User: A tryptophan sits in a helix of my target, an MmcQ/YjbR family DNA-binding protein from Vibrionaceae, among hydrophobic and acidic neighbours. What does a nanobody need to bind there?

Target: MCDEESRVIRNEYIDYLLAKPCCEDSFPFGPEAHVFKVFNKMFALIGYRNEQLSITLKAAPEDVTFLTEEFTSIERGYHMNKKHWITITPSSDITVSMIEAWIDDSYSLVTSKLTKLEKSQIKK

Starting nanobody: ELQLVESGGGLVQAGGSLTVSCAASGFLSLFRVMGWSRQAPGKERELVAMIRSGGSTEYADTVEGRFTISRDNAKNTLYLQMNSLKPEDTAMYYCVASFGFMAGFDLEDFKYWGQGTQVTVSG

Here is the predicted structure of the unmutated complex.
Amino acid sequence: MCDEESRVIRNEYIDYLLAKPCCEDSFPFGPEAHVFKVFNKMFALIGYRNEQLSITLKAAPEDVTFLTEEFTSIERGYHMNKKHWITITPSSDITVSMIEAWIDDSYSLVTSKLTKLEKSQIKK
Amino acid sequence: ELQLVESGGGLVQAGGSLTVSCAASGFLSLFRVMGWSRQAPGKERELVAMIRSGGSTEYADTVEGRFTISRDNAKNTLYLQMNSLKPEDTAMYYCVASFGFMAGFDLEDFKYWGQGTQVTVSG
């Protein structure tokens, strides 16, 4: 087990999130809750639960059901609408590539509801 | 580590048929969207067929009606049945996959790629 590897992985998730077009980050609930938004709509939150890294992402209700049934380390959103959010505690059965794909999905889900003007500012 | 390995490529005469397969080293069911892309000599890669976990499929116009994508989760295998093959179908064929739910018919949505299997259509 390598705490240094966990710190590197957390920072890579932060970097991945910040690379999303028009992403803005903030800490509206204090330093333990790092929120990521696009045009003021949240699509990700990085935080800690029981001193473990947690990642909260938006998903369609059917995908929330699938993920929470398939992975014990994925729960319905902590402090969020439980139909539309999942909270992931990274574990050995969840790869970085899986989390990145679900970040992409959350971002796409949120940006799909933006105005035409806002969408035009998010290039392919 | 998840890996995609294609097989079944080869030489086939125009008008013939061929099936290519893709085996996953992990759980195929975790890929919400899978597909086949190809790269012909001197051409850019293009998505040929896509299948979602719910069974819905999409095809490039150039192959619709001739190619059929299918998946067998019990055998952990993705298939592409190619009928009425033409010389312009000659390409390296790649198995592609995404863990994401919102991948569209867009090659950039697929982060997992196999190493490819060559299909050559003569005549």

Expert: We can compare each mutant with the incumbent, the best design so far. The complexes are predicted structures, and every effect on binding is computed from them rather than measured. Mutations are all in the binder, which is numbered sequentially, without an antibody scheme.

User: Is binding impaired by R32I?

Expert: Yes, it is predicted to be impaired. This CDR1 arginine becomes a branched hydrophobic residue, but neither the starting design nor the mutant has a reliable placement on the target, so contacts cannot explain the loss.

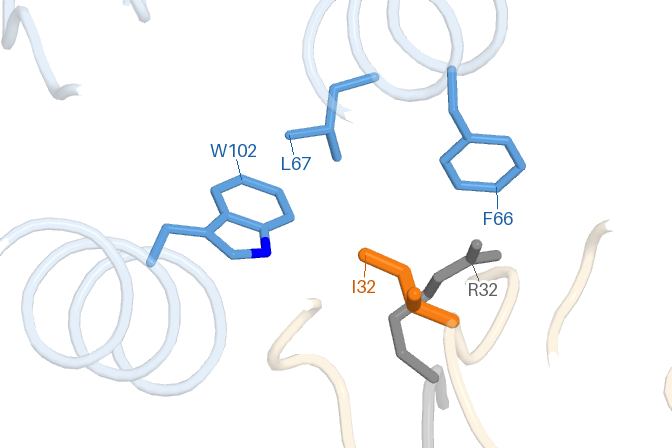
R32I with target F66, L67 and W102, showing the old side chain in gray, the new one in orange and target residues in blue. Here and below, any dashes link polar atoms that lie close in one sampled model; only those that persist from model to model count as bonds in the text.

User: L30N: good idea or bad idea for binding?

Expert: Bad idea; predicted binding drops. A small polar amide replaces leucine in CDR1, and where the nanobody sits remains uncertain.

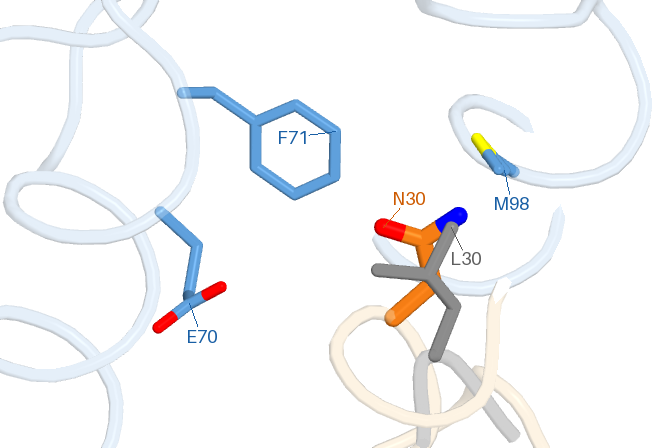
L30N beside target E70, F71 and M98.

User: Is the K111R mutant a weaker or stronger partner for the target?

Expert: Apparently neither, as modelled. The swap keeps a positive charge in CDR3 and leaves the pose unsettled. The starting design stays the incumbent.

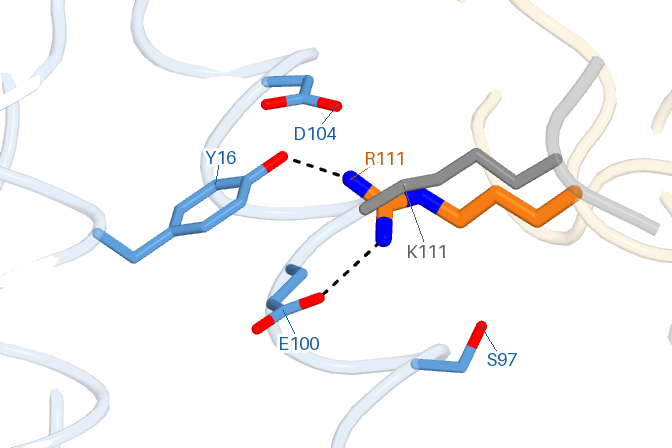
K111R with target Y16, S97, E100 and D104.

User: Would one expect R32Y to bind less well than the incumbent?

Expert: Yes, weaker binding is expected. Tyrosine trades the CDR1 charge for an aromatic ring, with no dependable interface to show why that matters.

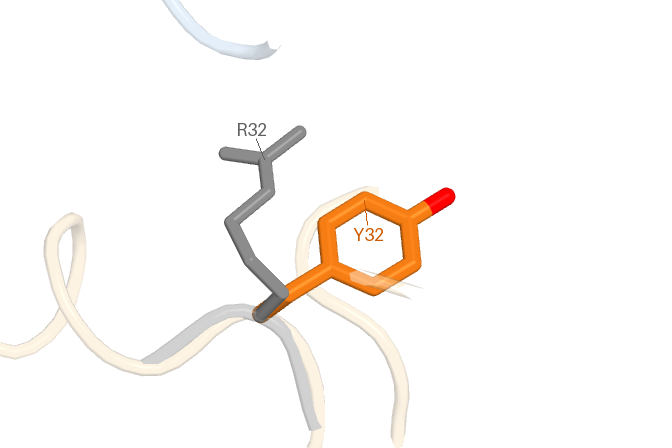
R32Y, with the old binder laid onto the new pose and no target residue near enough to draw.

User: Briefly: F99S and binding?

Expert: The prediction is that it suffers. CDR3 gives up a large ring for a small hydroxyl group. Losing hydrophobic surface is a plausible cost, though the poses are too uncertain to confirm it.

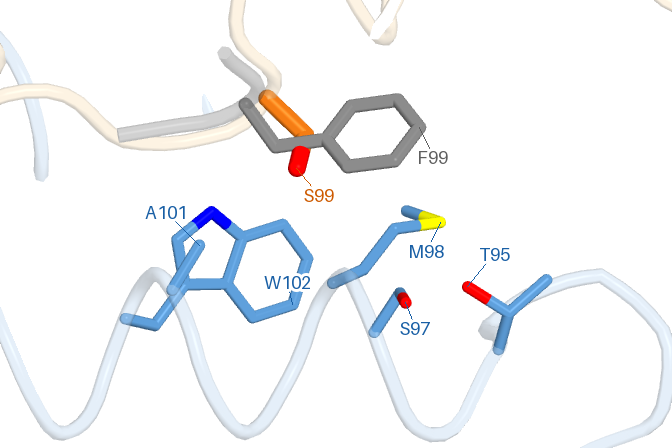
F99S among target T95, S97, M98, A101 and W102.

User: Does S29I impair binding?

Expert: Yes, according to the prediction. This CDR1 position becomes bulkier and loses its hydroxyl, and there are no trustworthy contacts to interpret.

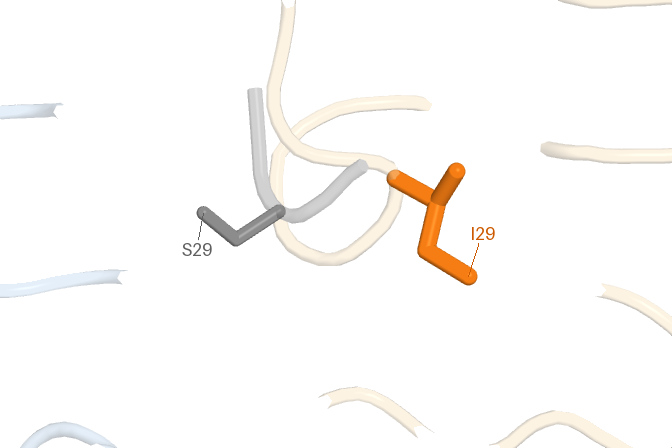
S29I, with the old binder superimposed on the new pose and no target residue within drawing range.

User: Is G100E a good or bad idea?

Expert: A bad one; computed binding falls. Glutamate adds bulk and negative charge at a flexible CDR3 glycine. That might suit an acidic surface poorly, but the placement is too doubtful to tell.

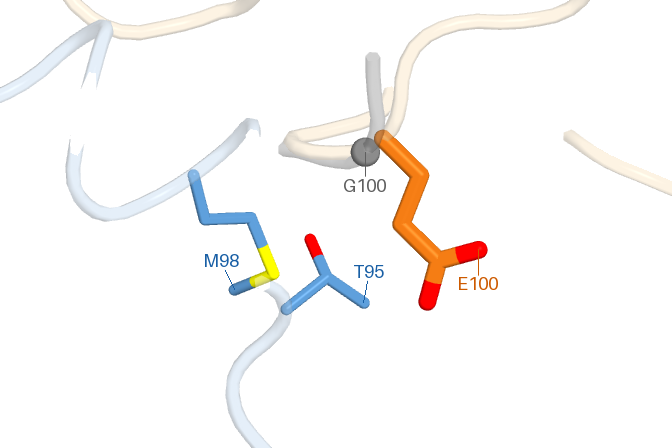
G100E near target T95 and M98, with the old binder laid onto the new pose.

User: Does R32H make a weaker or stronger partner?

Expert: Weaker, the modelling suggests. Histidine is shorter than this CDR1 arginine and mostly neutral. The complex stays ill defined, leaving the cause open.

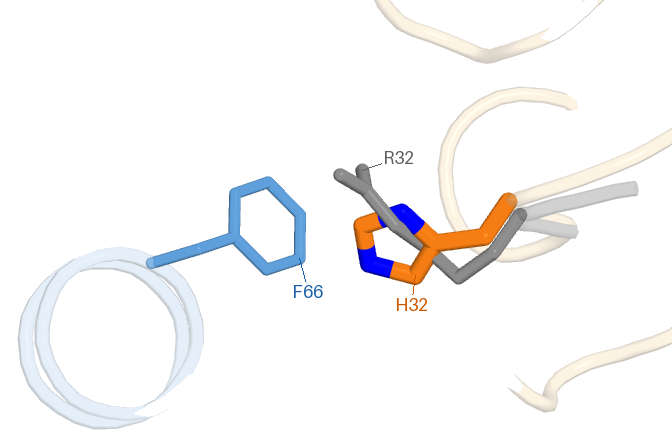
R32H next to target F66.

User: Would one anticipate poorer binding from L30P, G100F and Y112F together?

Expert: Yes, poorer binding is anticipated. Proline constrains the CDR1 backbone, while CDR3 gains a ring at 100 and loses a hydroxyl at 112. With simultaneous changes and no settled pose, none can be singled out.

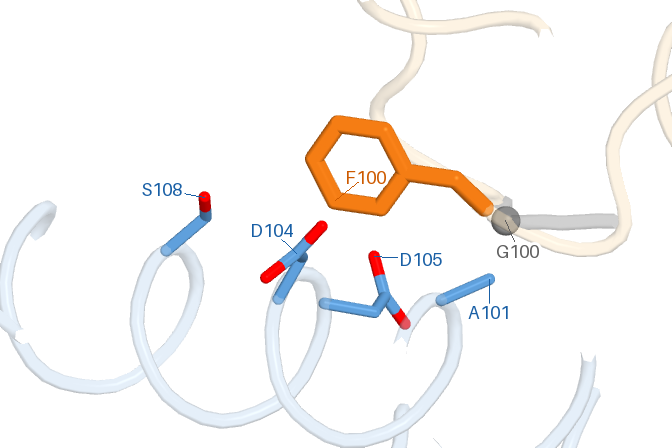
G100F with target A101, D104, D105 and S108.

User: In short, what does R32E do to binding?

Expert: Impairs it, by prediction. Reversing this CDR1 charge ranks below arginine, as isoleucine, tyrosine and histidine do, again without reliable contacts to explain it. The incumbent is still the starting design.

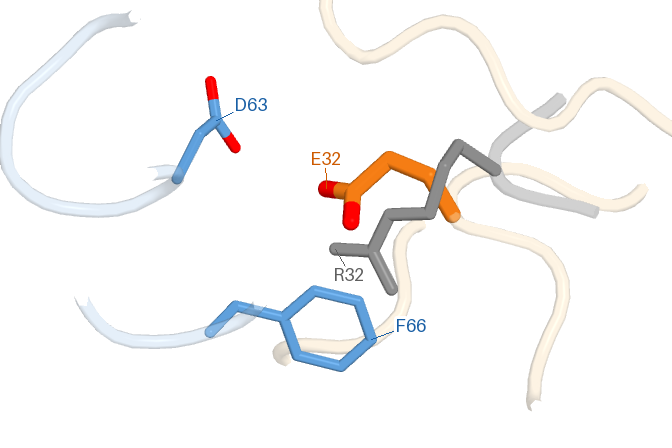
R32E beside target D63 and F66.

User: Is binding impaired by L30R?

Expert: Not at all; predicted binding is enhanced, and this mutant becomes the incumbent. Unlike the leucine version, it takes up a well-defined pose. In CDR1, R30 lies against target E70 and F71 and forms salt bridges with target E70 and D93. Arginine probably suits this spot because its long stem can rest on the ring while its charged tip reaches the carboxylates, a combination neither leucine nor asparagine offers.

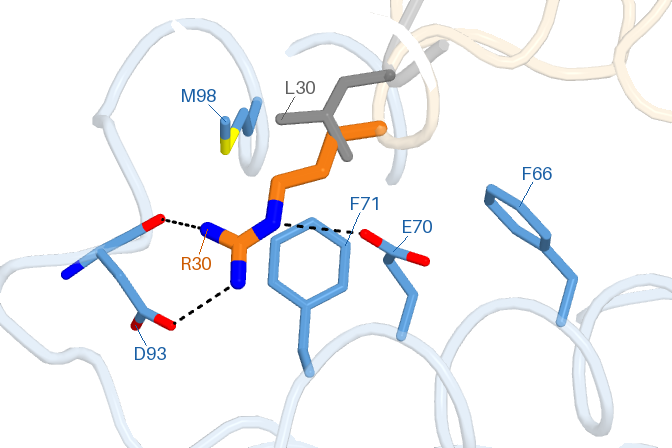
L30R with target F66, E70, F71, D93 and M98.

User: F99T, F101Y and Y112F together: good idea or bad?

Expert: Bad; modelled binding drops sharply, and the pose becomes uncertain again. In the incumbent's CDR3, F99 rests on target M98 and makes a backbone hydrogen bond to target W102. Binder F101 presses against target A59, D63, W102 and D105, with a backbone hydrogen bond to that D105, and binder Y112 hydrogen-bonds to target S97. The mutations remove the first ring, make the second more polar and strip the hydroxyl from the third. Any of these could contribute.

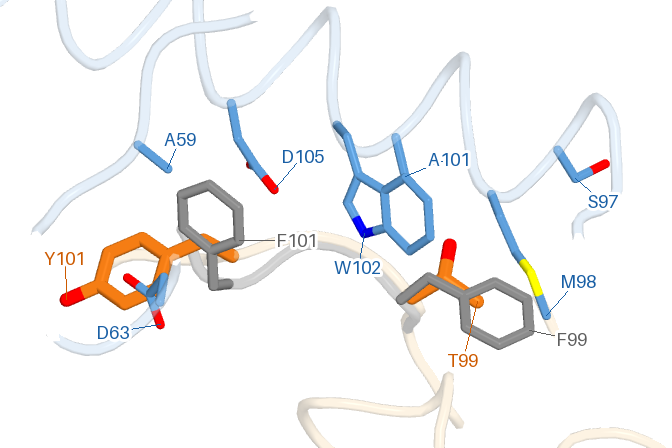
F101Y and F99T with target A59, D63, M98, W102 and D105, the mutant laid onto the earlier design's pose.

User: Is the mutant with S29R, R32G and G100S a weaker or stronger partner?

Expert: Much stronger, it appears from the prediction, and all three mutations carry forward. Where binder S29 hydrogen-bonds to target E70, R29 lies along it and forms a salt bridge. In CDR3, G100 only grazes target A101 and D105, whereas S100 hydrogen-bonds to that aspartate. Binder G32 makes no lasting contact, giving up arginine's salt bridge with target D63 and its packing against target F66.

The neighbours shift too. Binder F101 exchanges packing against target A59 and D105 for F66 and L67, and binder M102 meets target L109. Perhaps removing the arginine lets F101 settle into more hydrophobic surroundings, but no mutant isolates any one of these changes.

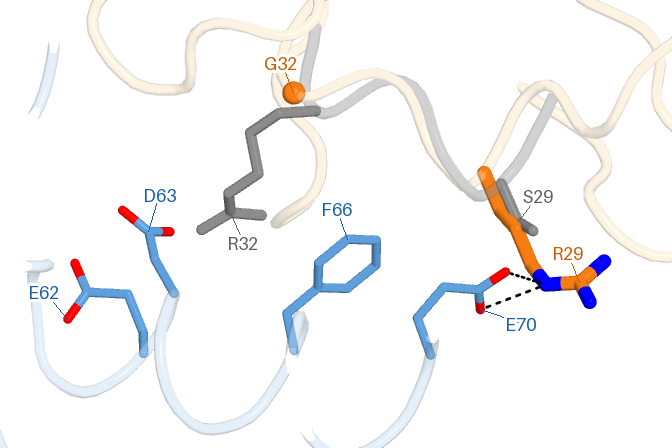
S29R and R32G with target E62, D63, F66 and E70.

User: Would one expect F105R to bind less well than the incumbent?

Expert: No; better binding is expected, so it is the new incumbent. Neither side chain at this CDR3 position touches the target consistently, so contacts do not explain the gain. Extra positive charge near an acidic target is only a possibility.

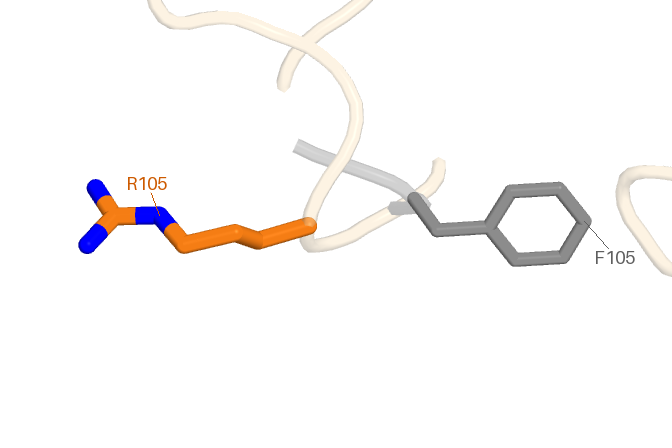
F105R, with no target residue close enough to show.

User: Briefly: F101K and binding?

Expert: It impairs predicted binding severely. The binder's phenylalanine nestles among target D63, F66, L67 and W102. Lysine keeps the backbone hydrogen bond to target D105 and gains a salt bridge while still lying against D63, but loses the hydrophobic partners. Binder F99 also loses its backbone hydrogen bond to target W102. A charge pair apparently cannot replace a ring filling this patch.

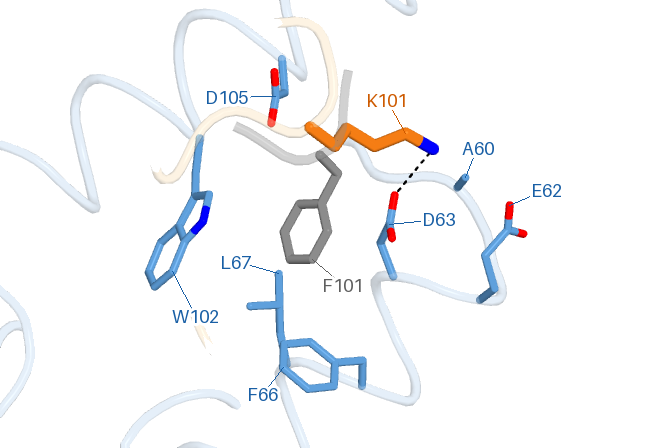
F101K among target D63, F66, L67, W102 and D105.

User: Is binding impaired by combining R29S, R30L and S53G?

Expert: Yes, heavily, in the prediction. Binder S29 just brushes target F66 and E70, and binder L30 retains only the packing against target F71, so CDR1's salt bridges to E70 and D93 vanish. In CDR2, position 53 swaps a glancing contact with target D63 for one with F66. The lost bridges are the likeliest cause, consistent with L30R alone, though the mutations are not separated here.

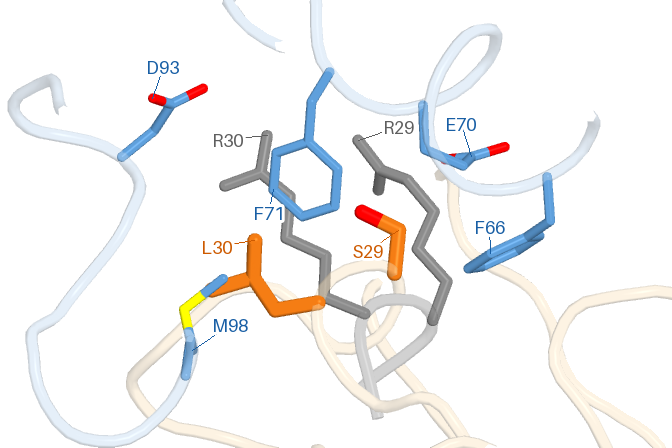
R30L and R29S with target F66, E70, F71, D93 and M98.

User: F99H: good or bad for binding?

Expert: Bad; computed affinity falls. In CDR3, histidine preserves the contact with target M98 and the backbone hydrogen bond to target W102, but no longer packs against target S97. The smaller, more polar ring probably covers this surface less well, which also fits the result for serine.

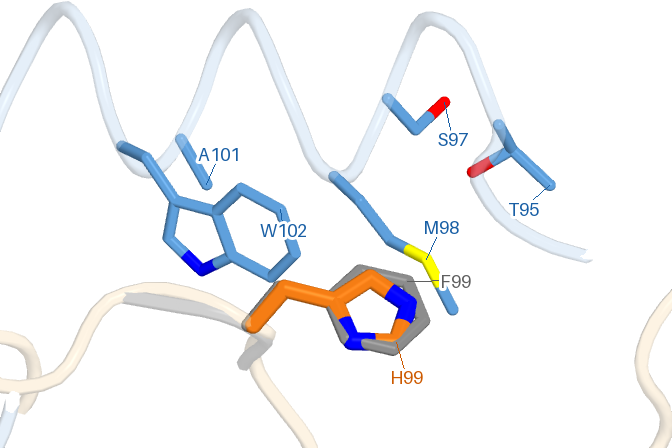
F99H beside target T95, S97, M98, A101 and W102.

User: Is the M34V mutant a weaker or stronger partner?

Expert: Stronger, as modelled, and it takes over as incumbent. Neither methionine nor valine at this CDR1 position keeps contact with the target. An indirect effect on how the loop is supported is conceivable, but the contacts give no explanation.

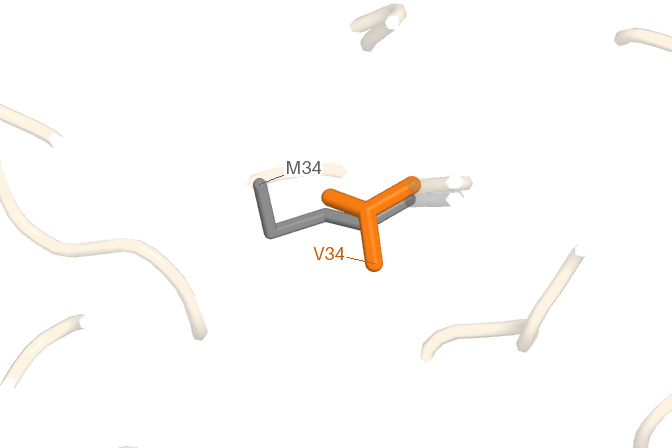
M34V, with no target residue near enough to appear.

User: Which design is best overall, and what does this target want from a binder?

Expert: The best carries S29R, L30R, R32G, M34V, G100S and F105R. It is predicted to bind far better than the start, through a confidently modelled interface.

Final nanobody: ELQLVESGGGLVQAGGSLTVSCAASGFLRRFGVVGWSRQAPGKERELVAMIRSGGSTEYADTVEGRFTISRDNAKNTLYLQMNSLKPEDTAMYYCVASFSFMAGRDLEDFKYWGQGTQVTVSG

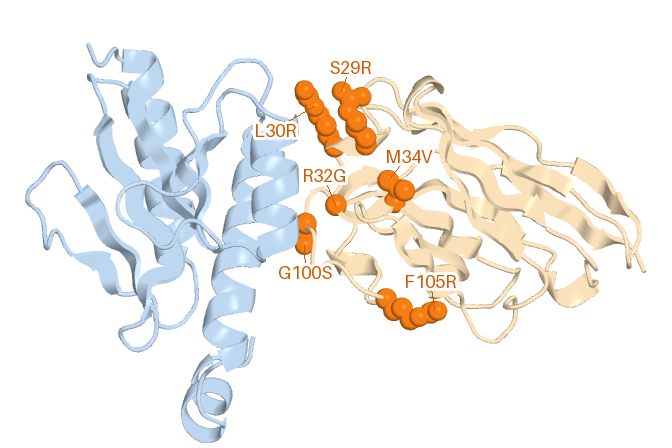
The whole final complex, with the target pale blue, the binder pale orange and side chains that differ from the start as orange spheres.

The predictions favor arginines at binder positions 29 and 30. Both pair with target E70, and R30 also reaches target D93 and F71. In CDR3 they favor phenylalanines: F99 against target S97 and M98, and F101 among target D63, F66, L67 and W102, with backbone hydrogen bonds to target W102 and D105, respectively. Around these, binder S100 and Y112 hydrogen-bond to target D105 and S97, and binder M102 lies against target D105 and S108.

Binder V34 and R105 are favored without steady target contact, while G32 is supported only in company with R29 and S100. The predictions argue against giving up the arginines at 29 and 30, placing glutamate at 32 or 100, or putting smaller or more polar side chains at 99 and 101, even when the replacement offers a salt bridge.